# A nanobody against Lactobacillus ribosomal protein L7

The nanobody covered a lysine-rich surface of the Lactobacillus 50S ribosomal protein L7, where helices meet a strand and exposed loops. All structures and binding outcomes described here were computed, not measured.

Target sequence: MHNRKKIINFLGLIQRAGKIVSGTDLVVSSIKTGKVKLVIIASDLSKATRQEIEALAQKKGLPIIDEFSELEISQAIGKTRKVLAVSDLGFSKAIQKKLNEGV

Starting nanobody: QVKLQESGGGLVQPGESLTLSCAVSVRNGLIDTMGWYRQAPGKQREMVASISDGGSTKYLDSVKGRFTVSRDNTKNTVKLQMNSLKPEDTAIYYCNAKIYVNHEEIDYWGQGTQVTVSS

Backbone model:
Amino acid sequence: MHNRKKIINFLGLIQRAGKIVSGTDLVVSSIKTGKVKLVIIASDLSKATRQEIEALAQKKGLPIIDEFSELEISQAIGKTRKVLAVSDLGFSKAIQKKLNEGV
Amino acid sequence: QVKLQESGGGLVQPGESLTLSCAVSVRNGLIDTMGWYRQAPGKQREMVASISDGGSTKYLDSVKGRFTVSRDNTKNTVKLQMNSLKPEDTAIYYCNAKIYVNHEEIDYWGQGTQVTVSS
């Protein structure tokens, strides 16, 4: 899908702009303090961790993107990570728009 | 589905205060601007106060210094503190939120809460 590479490159941009929180513990705490706009979880995340993040995000009404593997996410941000959060509304809208342009 | 629920309206005397509250329930949505509009009988709906995601506020000139809008992004709520109420503030007050959901950015509205300031 053409938009996968665009979204992965865009995550790299967002990371360089300082608007990505990464790592399960830090993402969980950031959701609880109301700083998170969009949650991204690896498609190959363990069932237990996935359930924890999904429950928290659903309680807050936050969107979740789960279409990218740990490998893709890690390549995008330059760190080995399974869970990300975007803290900026504008970037979050842009990701959602890019996803809508794909299949 | 998006749902906006107002509370806190009522009947008060001039010079008294009221606090309006609105809870926004959304699934898989990005809440942008939240705020309050009002409509008196025979008049057009007008913006009273708005607050951006980042906390930036705007006010109708006639309420500046008397009304304060605030939001809690943890609870997805917006509040309007209305001090020094005047009879001309009498109106139905509507909660508003601009929300990106289902790939569209749409203004959503509550059903309204009556504020009456007796003369």
């Amino acid at each position: 899908m053409h938009n996968r590479k665009k979204i992965i490159n865009f995550l790299g941009l967002i990371q360089r702009a300082g608007k990505i929180v990464s790592g399960t513990d830090l993402v969980v705490s950031s959701i609880k303090t109301g700083k998170v706009k969009l949650v991204i979880i690896a498609s190959d995340l363990s069932k237990a961790t996935r359930q924890e993040i999904e429950a928290l995000a659903q309680k807050k009404g936050l969107p979740i993107i789960d279409e990218f593997s740990e490998l893709e996410i890690s390549q995008a941000i330059g760190k080995t990570r399974k869970v990300l959060a975007v803290s900026d509304l504008g970037f979050s809208k842009a990701i959602q728009k890019k996803l809508n342009e794909g299949v | 589905q998006v749902k906006l629920q107002e509370s806190g309206g009522g009947l008060v005397q001039p010079g008294e205060s009221l606090t309006l509250s609105c809870a926004v329930s959304v699934r898989n949505g990005l809440i942008d601007t939240m705020g309050w509009y009002r409509q008196a009988p025979g008049k057009q709906r007008e913006m009273v106060a708005s607050i951006s995601d980042g906390g930036s506020t705007k006010y109708l000139d006639s309420v500046k210094g008397r009304f304060t809008v605030s939001r809690d992004n943890t609870k997805n709520t917006v509040k309007l503190q209305m001090n020094s109420l005047k009879p001309e503030d009498t109106a139905i007050y509507y909660c508003n939120a601009k929300i990106y959901v289902n790939h569209e950015e749409i203004d959503y509205w509550g059903q309204g809460t009556q504020v009456t300031v007796s003369s």

Residues are numbered sequentially along each chain, not by an antibody scheme. At the start, the binder's CDR1 loop reached from target Gly61 to Lys93, CDR2 met Lys37, and CDR3 lay along the helix carrying Lys93, Gln96, Lys97 and Asn100. Each design added binder mutations to the best design so far, the parent, and was compared with it.

## The Gly61 loop and its surroundings

For the G29A+N102H variant, predicted affinity declined sharply. Binder Gly29 had made a backbone hydrogen bond with target Gly61, while binder Asn102 had no stable contact. The variant could not be placed reliably on the target, so no new contacts were available to explain the loss.

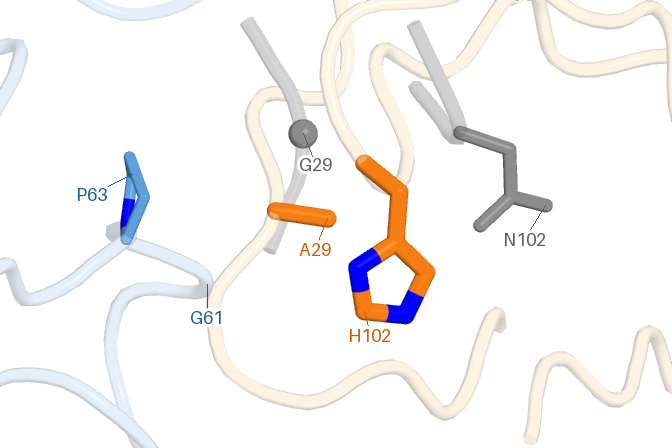
G29A+N102H near target Gly61 and Pro63, with old side chains gray, new ones orange and target residues blue. These views use one predicted model apiece and draw its polar contacts as dashes; some don't hold up in repeat predictions, and the text doesn't count them.

Here N28Q+D53G greatly lowered predicted binding, leaving the pose uncertain. Binder Asn28 had hydrogen-bonded to target Gly61 through its backbone and rested against Pro63, while binder Asp53 formed a salt bridge with target Lys37. Glycine cannot supply that charge, though the longer glutamine may also have mattered.

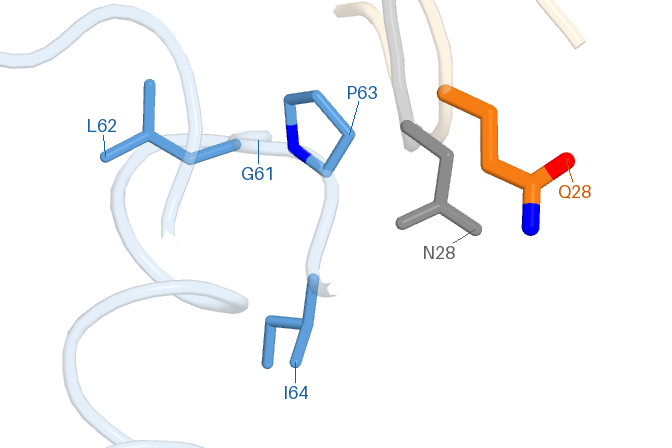
N28Q, overlaid on the parent's pose, near target Gly61 and Pro63.

With G29L+L30N+Y100T in place, the binder was predicted to hold far more loosely, in no dependable orientation. Its Leu30 had nestled among target Lys37, Pro63, Leu89, Ser92 and Lys93, and its Tyr100 against Lys93, Gln96 and Lys97. Smaller polar replacements probably gave up packing at both sites.

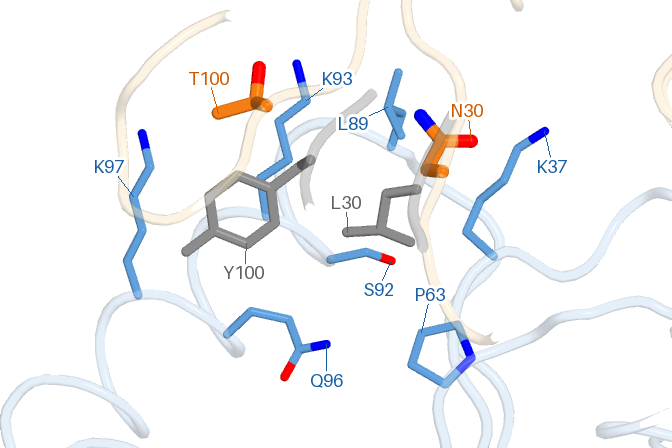
L30N+Y100T, overlaid on the parent's pose, near target Pro63, Lys93 and Lys97.

## The patch around Lys37, Leu89 and Lys93

L30R+I31L+D53Y was expected to lower affinity greatly, and no convincing complex emerged. Binder Ile31 had only grazed target Leu89, making the other mutations likelier causes. Arginine brought positive charge to a site bordered by target lysines, and tyrosine removed the acid that had paired with Lys37.

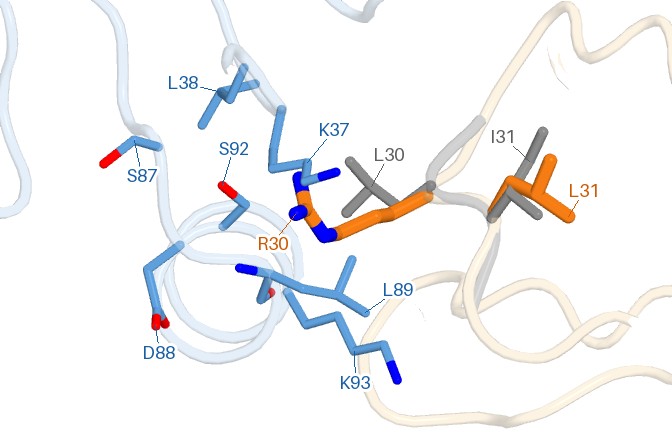
L30R+I31L, overlaid on the parent's pose, near target Lys37, Leu89 and Lys93.

For G29L+D53E, computed affinity fell steeply, with no settled pose. Glutamate kept the charge of binder Asp53 but lengthened its reach, perhaps misaligning it with target Lys37. Alternatively, leucine may have crowded the backbone contact with target Gly61.

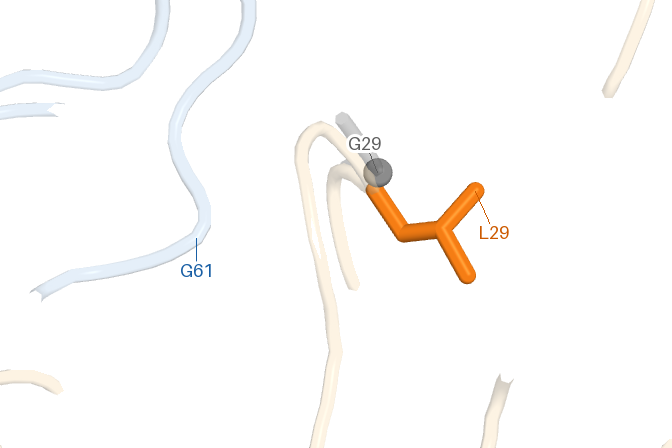
G29L, overlaid on the parent's pose, beside target Gly61.

Here D32Y+E105R cut predicted binding severely and left the binder's position unresolved. Its Asp32 and Glu105 had both formed salt bridges with target Lys93. Replacing one with a neutral ring and the other with a positive charge plausibly turned attraction into repulsion.

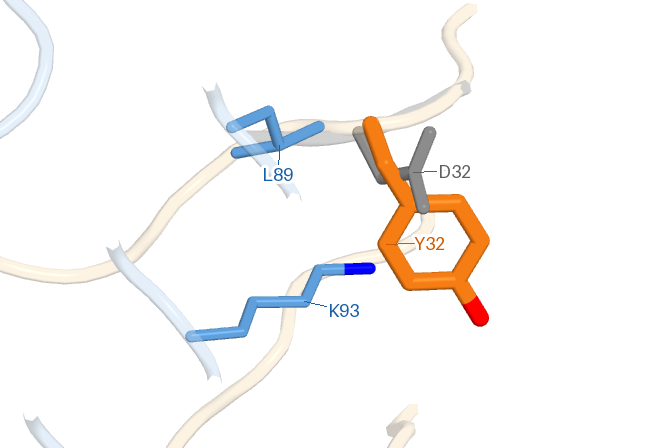
D32Y, overlaid on the parent's pose, near target Leu89 and Lys93.

With L30I+Y100F in place, the binder was predicted to bind more tightly, and this design became the parent. Binder Ile30 kept target Pro63, Ser92 and Lys93 but no longer packed against Lys37 or Leu89. Binder Phe100 kept the tyrosine's partners, suggesting that the hydroxyl was dispensable.

Elsewhere, binder His103 gained a hydrogen bond to the backbone of target Gln96, and binder Asp53 lost its packing against Leu89. The pair may have improved the fit, but neither mutation could be credited alone.

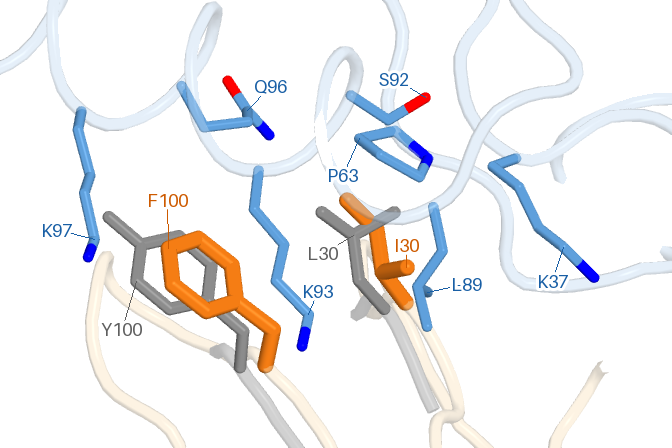
L30I+Y100F among target Pro63, Ser92, Lys93, Gln96 and Lys97.

G29D+I31G+H103T was expected to reduce affinity markedly, and gave no trustworthy pose. Besides that hydrogen bond, binder His103 had packed against target Gln96 and Asn100, which the shorter threonine might not reach. The other mutations could also have reshaped CDR1.

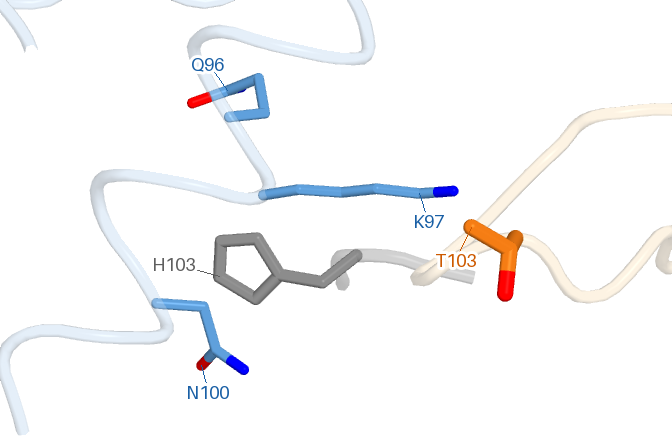
H103T, overlaid on the parent's pose, near target Gln96, Lys97 and Asn100.

For I30L+D53E, predicted affinity dropped a long way, and the pose was unreliable. The starting binder had accommodated Leu30, so suspicion fell on Glu53, now part of a second large loss. Target Lys37 may require an acid of the right length.

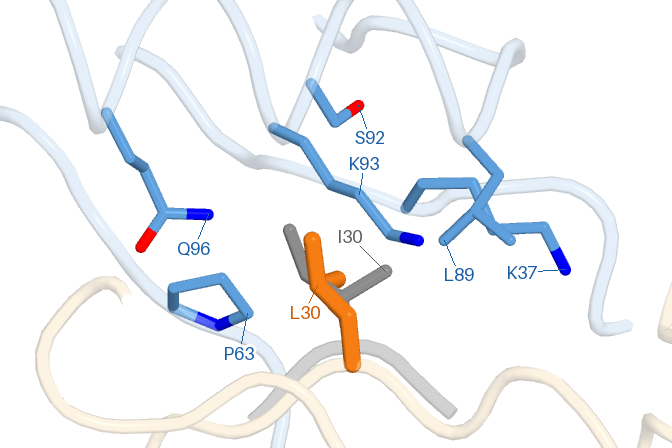
I30L among target Lys37, Pro63, Leu89 and Lys93.

## The helix beneath CDR3

Here V26I+D53R+F100W strongly lowered modelled binding, with no clear placement. Binder Val26 had only brushed target Lys60 and Gly61. More tellingly, arginine replaced the partner of target Lys37 with a like charge, and tryptophan may have been too large where binder Phe100 had lain against the helix.

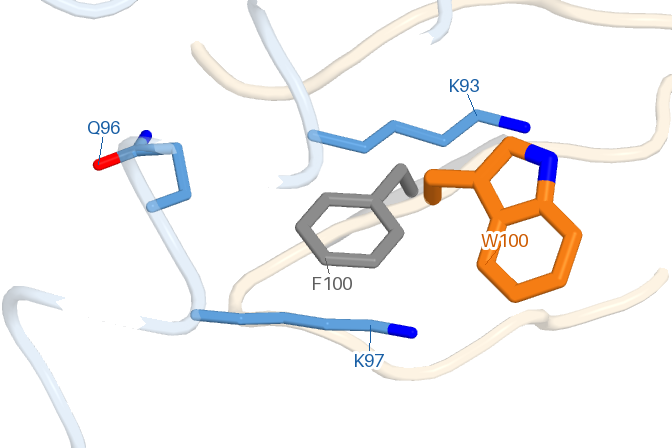
F100W, overlaid on the parent's pose, near target Lys93, Gln96 and Lys97.

With I30L+D32Y in place, the binder was predicted to attach much more weakly, without a credible pose. Its Asp32 had touched target Leu89 and paired with Lys93. This time binder Glu105 remained, hinting that it could not compensate, although the return to Leu30 clouded that inference.

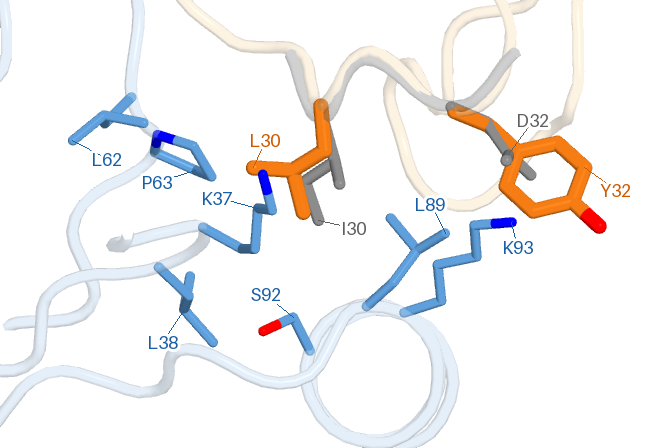
I30L+D32Y, overlaid on the parent's pose, near target Pro63, Leu89 and Lys93.

F100S+E105L was expected to weaken affinity substantially, and the arrangement of the complex was uncertain. Serine removed the ring lying against target Lys93, Gln96 and Lys97, while leucine removed an acid paired with Lys93. CDR3 thus probably lost both packing and electrostatic attraction.

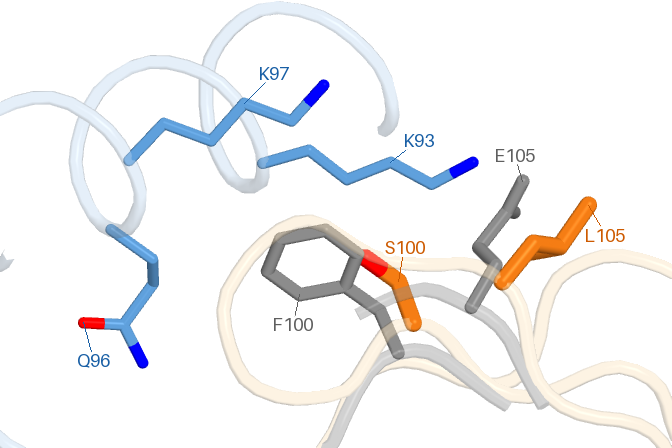
F100S+E105L, overlaid on the parent's pose, near target Lys93, Gln96 and Lys97.

For I30K+F100L, computed affinity declined heavily, with no reliable binding mode. Lysine put a positive charge where binder Ile30 had packed against target Pro63 and Lys93. Leucine kept binder position 100 hydrophobic but lacked a flat ring, which can lie along the carbon chains of lysines.

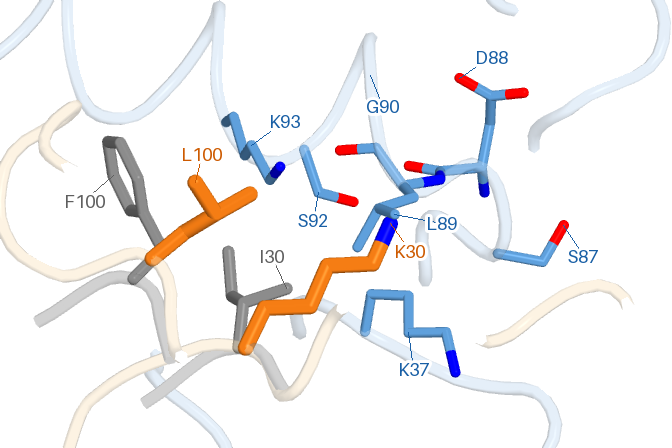
I30K+F100L, overlaid on the parent's pose, near target Lys37, Leu89 and Lys93.

## Where CDR1 and CDR3 meet the target

Here R27K+F100I lowered predicted binding drastically, again leaving the pose in doubt. Binder Arg27 had only skimmed target Gln58 and Gly61, and lysine preserved its charge. Losing the ring of binder Phe100 was the likelier cause, suggesting that hydrophobicity alone was insufficient.

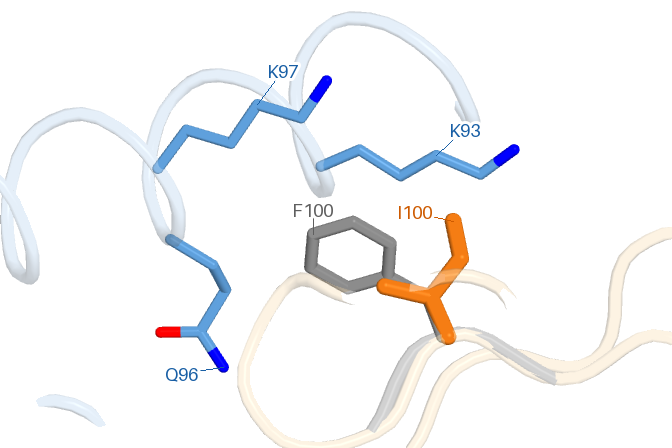
F100I, overlaid on the parent's pose, near target Lys93, Gln96 and Lys97.

With G29A+N102H+E105D in place, the binder was predicted to bind far more tightly, and this design became the parent. Its Ala29 retained the backbone bond to target Gly61, its His102 made no stable contact, and its Asp105 kept the salt bridge with Lys93. These unchanged contacts did not explain the gain.

G29A+N102H had fared badly in the starting binder, so its outcome depended on context. The shorter acid at 105, the inherited Ile30 and Phe100, or their combination may have made the difference.

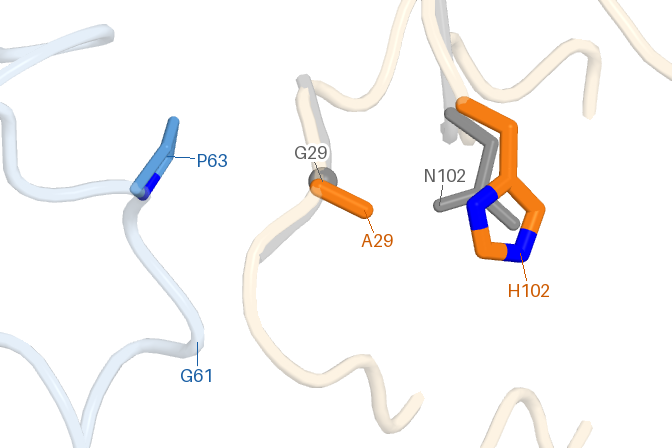
G29A+N102H near target Gly61 and Pro63.

N28I+I30L was expected to lower affinity steeply, and yielded no dependable complex. Binder Asn28 had met target Gly61 and Pro63, while binder Ile30 in this parent also reached Lys37. Isoleucine branches close to the backbone, and at position 28 it may have disfavored the loop shape needed to bond with Gly61.

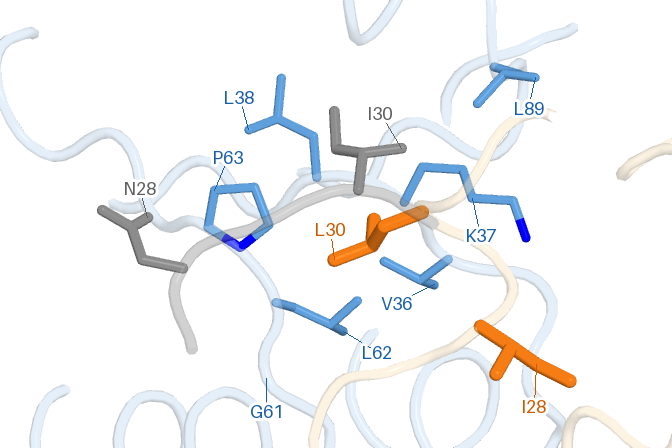
N28I+I30L, overlaid on the parent's pose, near target Lys37, Gly61 and Pro63.

For N28D+I30L+F100Y, predicted affinity fell greatly, with no secure pose. The mutations undid the earlier favorable pair, which had packed around target Lys93, and charged the binder residue beside Pro63. Either could have been responsible, and the contacts could not distinguish them.

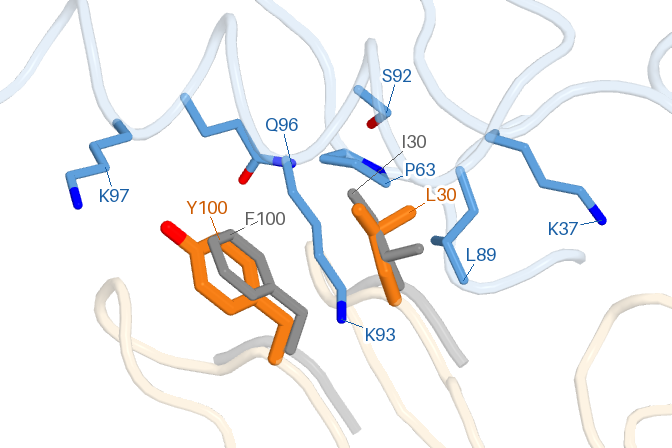
I30L+F100Y among target Pro63, Lys93, Gln96 and Lys97.

## The interface as a whole

The best design carried G29A+L30I+Y100F+N102H+E105D. It had a confidently modelled interface and far stronger predicted binding than the start.

Final nanobody: QVKLQESGGGLVQPGESLTLSCAVSVRNAIIDTMGWYRQAPGKQREMVASISDGGSTKYLDSVKGRFTVSRDNTKNTVKLQMNSLKPEDTAIYYCNAKIFVHHEDIDYWGQGTQVTVSS

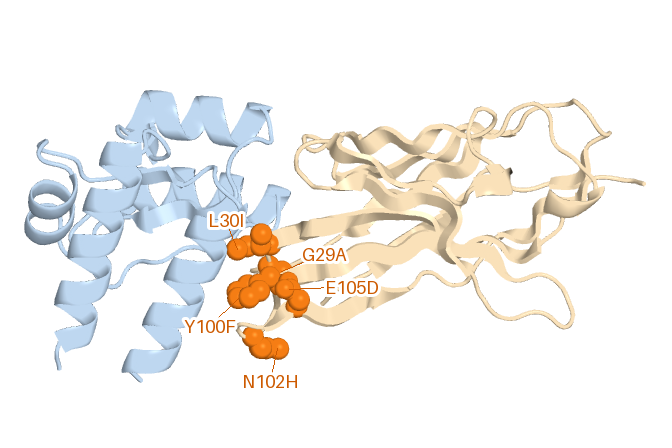
The final complex, with the target pale blue, the binder pale orange and side chains that differ from the start as orange spheres.

The predictions favored a binder that met the target's lysines with short acids: Asp53 for Lys37, and Asp32 and Asp105 for Lys93. They favored a hydrophobic residue, best isoleucine, at binder position 30 between target Pro63 and Lys93, and phenylalanine at 100 against Lys93, Gln96 and Lys97.

At the edges, the favored binder used Asn28 and a small residue at 29 for backbone bonds to target Gly61, framework Thr74 for a bond to Lys60, and His103 against Asn100.

Because mutations always came in groups, each preference remains an inference. The predictions argued against positive charge at binder positions 30, 53 and 105, bulk at 29, tryptophan or non-aromatic residues at 100, and replacing Asn28, Asp32 or Asp53, even with close chemical relatives at 28 and 53.